Recognition of a NIL domain by a nanobody

An arginine on a helix offers both a positive charge and a long stem to pack against. It belongs to the target, a NIL domain-containing protein from Chloroflexota. All structures and binding effects described here are inferred by computation, not observed.

Target: MVTRNLRLNYPPTLAGRPVLQELIRSFELKVNLRQAHITLEEGWLEASVEGDPREIARAIAWLESEGVKVDQLGET

Starting nanobody, numbered sequentially: QVQLQESGGGLVQPGGSLRLSCAASGTLSDIDVLGWYRQAPGKERELVASIFLDGKTFYAESVEGRFTISRDNVKNTLYLQMNSLKPEDTAMYYCRDVERNSWGQGTQVTVSS

Computed backbone of the complex, before any changes:
């Protein structure tokens, strides 16, 4: 079990989509929302995710396939 | 660290096909999440397709229905079959071990008449 701090950057076309809910439903991760910024022109979330490193990597790949830019904060 | 080496790029006409390969220096079955990414000139690197060890796949909307990702854990190789290629598909293509954030050197795909 590891904890990764992630920033999820949404293009405007995804701003109304419940990405966090889909993430929680689709992957076995504990997700703790830390900050969020949602406007009509942009959206981003900062969250910590805790789980198996392989499950975290699966979630990142899924997010990126949906058009979410994922930045890993303070991790290699 | 696993090393990844892409091959199979080249020049192709619109509507053509290419198959990219990504050879791993280690055992591919030890890598759960693999992906193909691309970077066109002046653009940010974007995900094209990803595949999990259990066979589940995801595709970017721009390539869905035209590209197919696959992995052969016996041959230690990740593949990307690209059909119905368009000029917009011109980019450097990279394979990635998402867990370890390891990238290959890239292979150029150019779609031009």
């Amino acid at each position: 079990m590891v904890t990764r701090n992630l920033r999820l950057n949404y293009p405007p076309t995804l701003a109304g989509r419940p990405v966090l809910q889909e993430l929680i439903r689709s992957f076995e991760l504990k997700v703790n929302l830390r900050q969020a910024h949602i406007t009509l022109e942009e959206g981003w979330l900062e969250a910590s995710v805790e789980g198996d490193p392989r499950e975290i990597a699966r979630a990142i790949a899924w997010l990126e396939s949906e058009g979410v830019k994922v930045d890993q904060l303070g991790e290699t | 660290q696993v090393q990844l080496q892409e091959s199979g790029g080249g020049l192709v006409q619109p509507g053509g096909s290419l198959r990219l390969s990504c050879a791993a220096s280690g055992t591919l079955s030890d890598i759960d999440v693999l992906g193909w990414y691309r970077q066109a000139p002046g653009k940010e690197r974007e995900l094209v397709a990803s595949i999990f060890l259990d066979g589940k796949t995801f595709y970017a909307e721009s390539v869905e229905g035209r590209f197919t990702i696959s992995r052969d854990n016996v041959k230690n190789t990740l593949y990307l079959q690209m059909n119905s290629l368009k000029p917009e598909d011109t980019a450097m293509y990279y394979c990635r071990d998402v867990e370890r954030n390891s990238w290959g050197q890239g292979t150029q795909v150019t779609v031009s008449s």

That arginine, target R58, forms salt bridges with binder D32 and D54 and lies against binder V33 and F52. Further along the helix, target E64 pairs with binder Y37 and R96.

In round 1, the L53->V and E99->P substitutions reduce predicted affinity. Binder L53 had grazed target R58, while E99 in CDR3 lay against target R54 and A57. The variant cannot be placed reliably. Proline may distort the loop, but neither edit is tested alone.

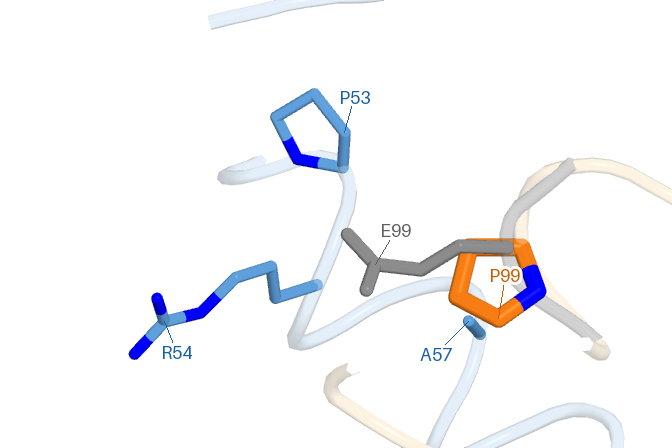
E99->P overlaid on the earlier pose near target P53, R54 and A57, with the old side chain gray, the new orange and the target's residues blue. These views use one predicted model apiece and draw its polar contacts as dashes; some don't hold up in repeat predictions, and the text doesn't count them.

Round 2 pairs F52->E with V98->E and, per the model, probably lowers affinity. Binder F52 had rested on target R58, and V98 on target A57 and I60. No dependable pose emerges, and burying a carboxylate against that nonpolar pair is a plausible cost.

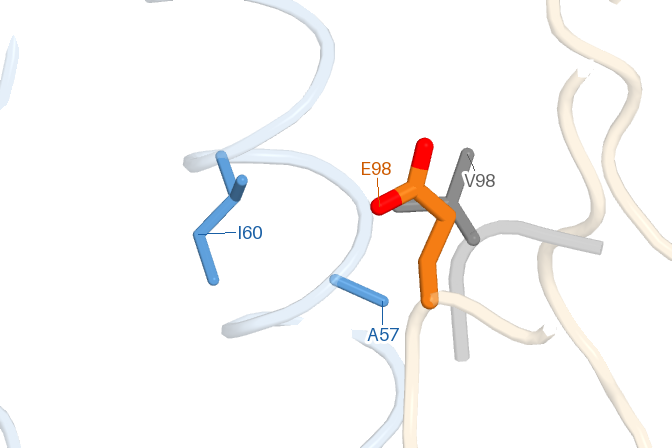
V98->E beside target A57 and I60.

Relative to the starting design, F52->S in round 3 is predicted to bind about the same. Serine still touches target R58, and binder L47 and F58 pick up target A61, so the ring at 52 seems dispensable. The start remains the best design so far.

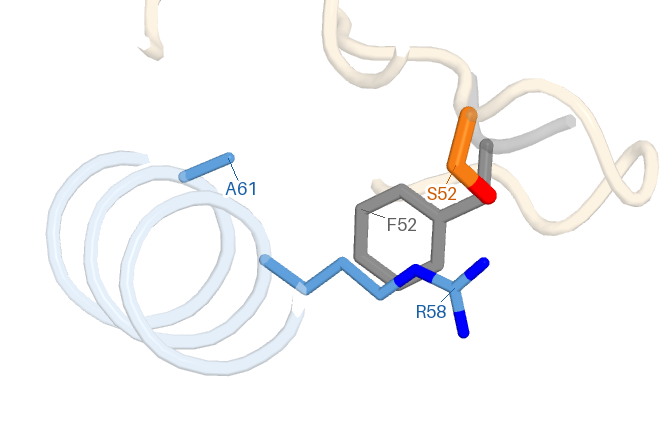
F52->S with target R58 and A61.

For the D32->E and F52->Q variant of round 4, the modelled interface binds better, and both edits are kept. The longer acid in CDR1 retains its contact with target R54 and its salt bridge to target R58, and now also lies along R58. Glutamine touches the same arginine. Binder D54 loses its salt bridge, while binder F58 reaches target A61. Glutamate's reach may help, though the credit cannot be divided.

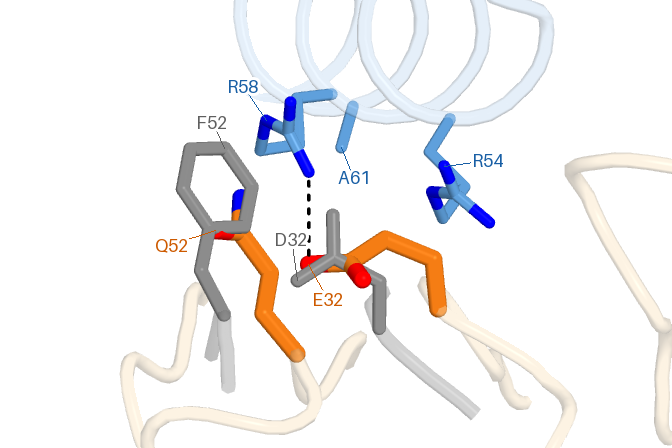
D32->E and F52->Q with target R54, R58 and A61.

With F58->R and R96->Y in round 5, the binder's predicted hold is essentially unchanged, and neither edit is kept. The new arginine leaves target A61 but hydrogen-bonds to target S65. Binder position 96 trades its salt bridge with target E64 for a hydrogen bond to target Q72, which the backbone of binder V98 also engages. Gains and losses may cancel.

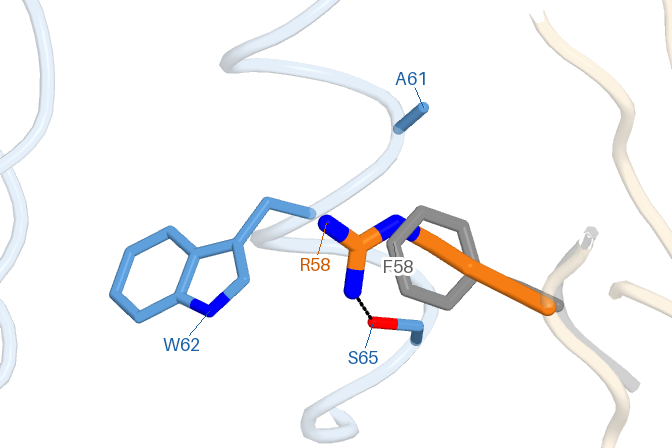
F58->R with target A61, W62 and S65.

After E99->W and N101->F in round 6, computed binding improves, and both edits carry forward. Binder E99 had touched target P53, R54 and A57. Tryptophan leaves R54, adds target V2, R4 and I56, and makes a backbone hydrogen bond to R4. Binder N101 had met only target Q72, whereas phenylalanine also covers R4, L6, I60, V70 and D71. Binder V98 gains target A61 as binder F58 loses A61 and W62. Together the rings probably bury nonpolar surface between helix and strands.

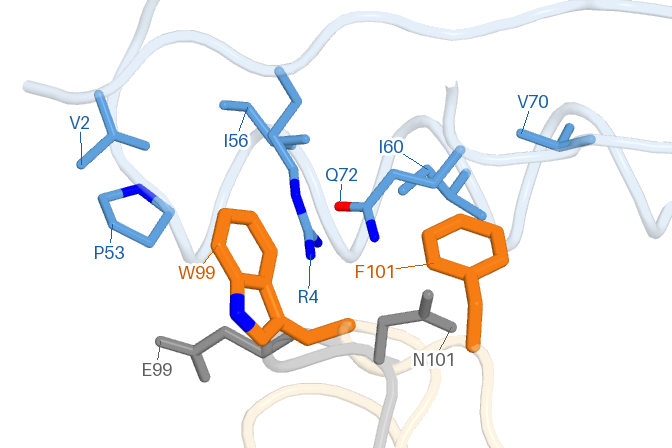
E99->W and N101->F with target V2, R4, P53, I56, I60, V70 and Q72.

In round 7, the E32->W and F58->Y substitutions greatly reduce predicted affinity, leaving no trustworthy pose. Tryptophan cannot replace the salt bridge from binder E32 to target R58, although a new hydroxyl near target S65 could also contribute.

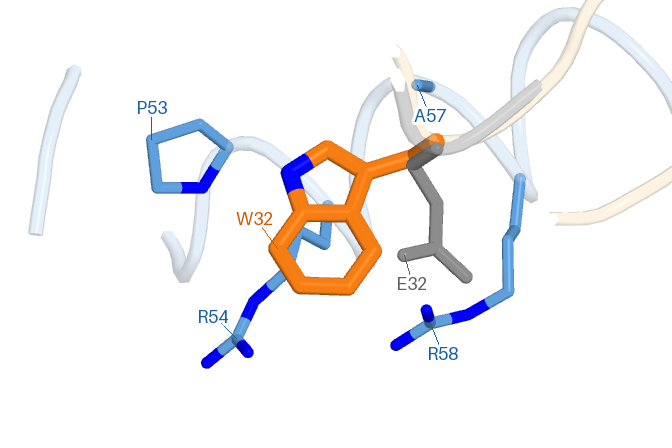
E32->W overlaid on the earlier pose near target P53, R54, A57 and R58.

Per the model, F58->L in round 8 probably boosts affinity, and it is kept. Phenylalanine had touched only target S65, while leucine reaches target W62 as well. The branched side chain may fit this end of the helix better in the present design.

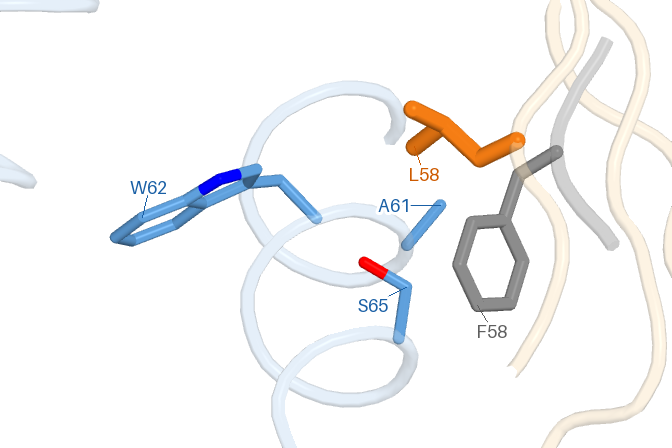
F58->L with target A61, W62 and S65.

Round 9 combines L28->I, the reversal L58->F and V98->F, and is expected to bind better than the best design so far. All three are kept. Binder position 28 makes no lasting contact either way, and the restored F58 gives up target W62. Binder F98 keeps target I60 and A61 and exchanges A57 for E64, against which binder Y37 stops packing. Binder V33 gains target A61, and binder R45 gains a backbone hydrogen bond to target K69. Fuller coverage of the helix by F98 is a likely cause, but it is not isolated.

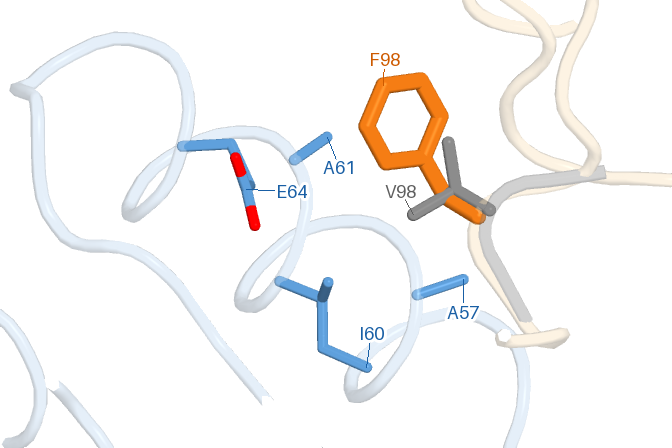
V98->F with target A57, I60, A61 and E64.

For the Q52->K variant of round 10, the interface is predicted to bind far worse, and its geometry is uncertain. Glutamine had rested against target R58, so lysine probably brings two positive charges together.

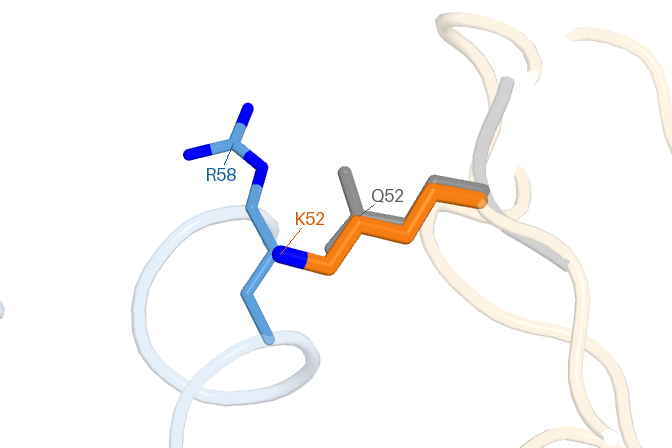
Q52->K overlaid on the earlier pose beside target R58.

With F58->L and F101->L in round 11, the modelled hold loosens sharply. Binder F101 had spanned target L6, I60, V70, D71 and Q72, but leucine retains only I60. Binder L58 merely brushes target S65, and binder Y37 again leans on target E64. Since F58->L was favorable earlier, the lost ring at 101 is the likelier cause.

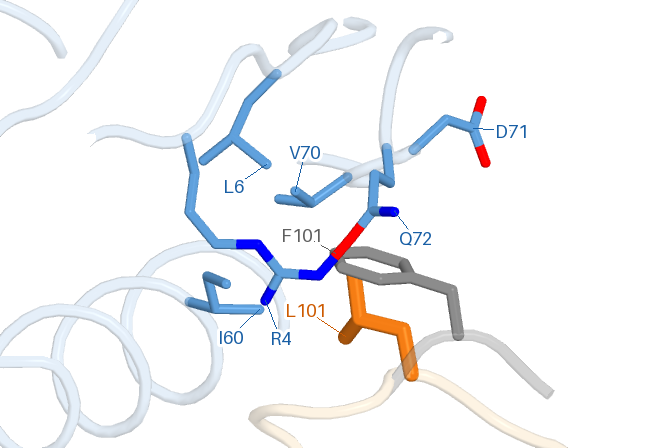
F101->L with target R4, L6, I60, V70, D71 and Q72.

After E32->D and Q52->N in round 12, predicted binding deteriorates greatly, with no settled pose. Each edit preserves a functional group but removes a methylene from a side chain touching target R58. Reach may matter, perhaps more at binder position 32, since serine was tolerated at 52.

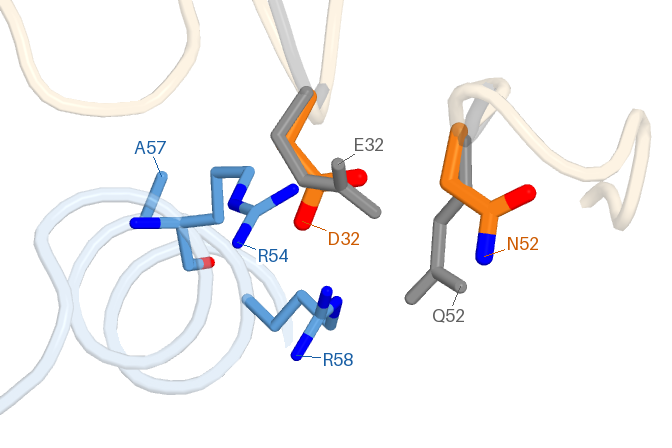
E32->D and Q52->N overlaid on the earlier pose near target R54, A57 and R58.

In round 13, the E32->R, W99->E and F101->D substitutions severely reduce computed affinity. The variant has no reliable placement, and any of the edits could be responsible. Arginine would face target R54 and R58, while acids replace the rings that covered target V2, I56, L6 and I60.

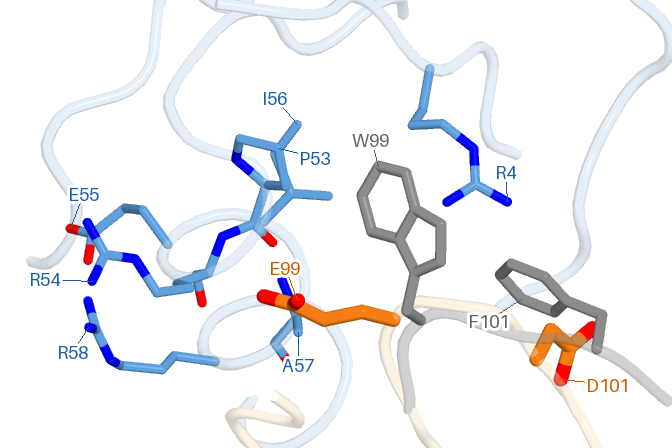
W99->E and F101->D overlaid on the earlier pose near target R4 and P53 through R58.

Round 14 brings V33->M and F101->W and, per the model, probably lowers affinity a great deal. Binder V33 had fitted against target A57, R58 and A61, and F101 between helix and strands. Either larger side chain may crowd its site, but there is no firm pose to show which.

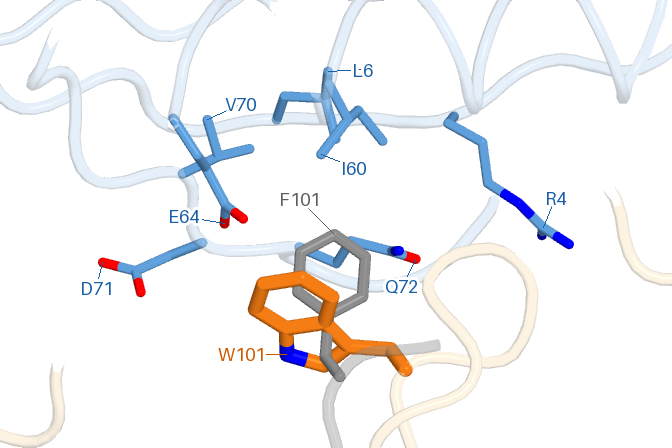
F101->W with target R4, L6, I60, E64, V70, D71 and Q72.

Relative to the best design so far, E32->D with R100->S in round 15 is predicted to bind far worse. Aspartate keeps the packing against target R54 and R58 and the salt bridge to R58, which binder D54 now also pairs with. Binder position 100 has no consistent target contact before or after. The contacts do not explain this loss.

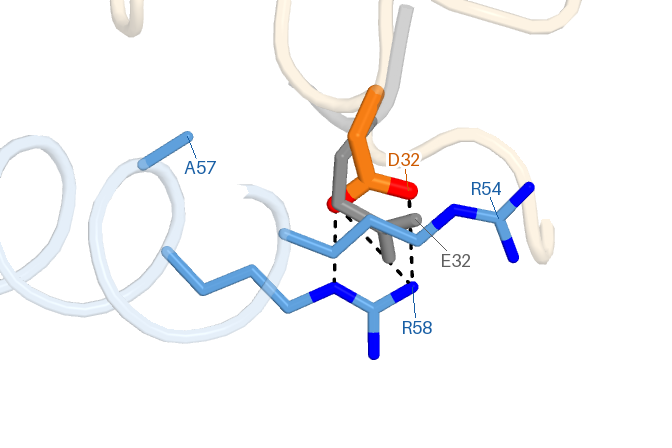
E32->D with target R54, A57 and R58.

For the E32->T, F58->Y and F101->S variant of round 16, the modelled interface binds far worse and cannot be clearly positioned. Losing both the charge facing target R58 and the ring over target L6, I60 and V70 could account for this. The effect of tyrosine near target S65 cannot be separated.

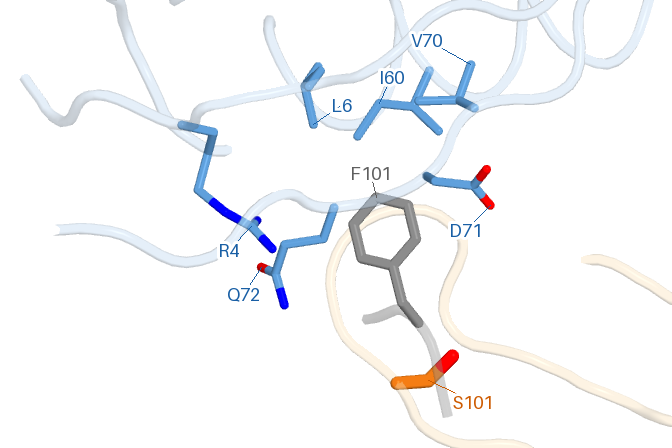
F101->S overlaid on the earlier pose near target R4, L6, I60, V70, D71 and Q72.

With E32->H in round 17, the predicted hold loosens greatly, and no convincing pose remains. This edit stands alone, so the loss belongs to binder position 32. Histidine, mostly neutral, presumably cannot replace glutamate's salt bridge to target R58.

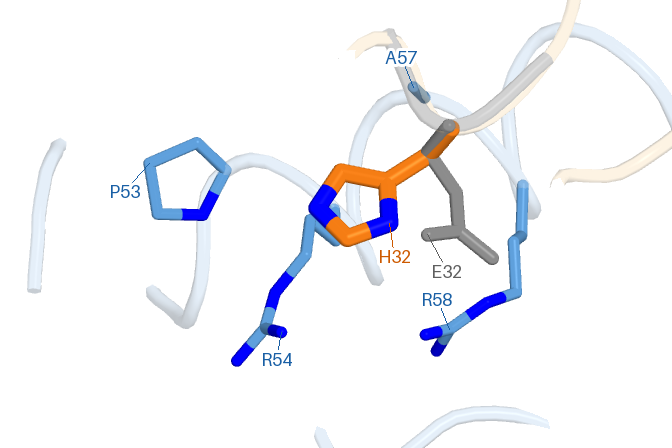
E32->H overlaid on the earlier pose near target P53, R54, A57 and R58.

The best design overall comes from round 9 and is predicted to bind far better than the start, with a confidently modelled interface. It carries L28->I, D32->E, F52->Q, V98->F, E99->W and N101->F.

Final nanobody: QVQLQESGGGLVQPGGSLRLSCAASGTISDIEVLGWYRQAPGKERELVASIQLDGKTFYAESVEGRFTISRDNVKNTLYLQMNSLKPEDTAMYYCRDFWRFSWGQGTQVTVSS

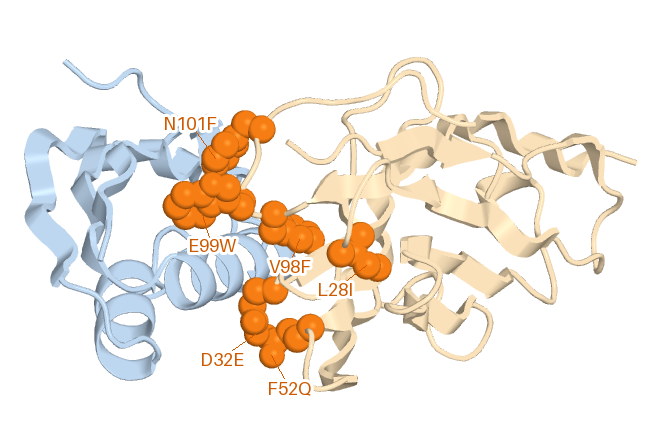
The whole final complex, with the target pale blue, the binder pale orange and side chains that differ from the start as orange spheres.

The predictions favor a binder that meets target R58 with an acid and covers the nearby nonpolar surface with aromatic rings. That means glutamate at binder position 32, flanked by a compact V33 and an uncharged residue such as glutamine at 52. In CDR3, it means F98 on the helix, with W99 and F101 spanning helix and strands. Binder Y37 and R96 supply polar partners for target E64, and binder position 58 accepts phenylalanine or, in at least one setting, leucine.

The predictions most directly disfavor histidine at binder position 32 and lysine at 52. Combined edits also count against shortening or removing the acid at 32, placing acids on the nonpolar patch, and exchanging F101 for a smaller or larger side chain.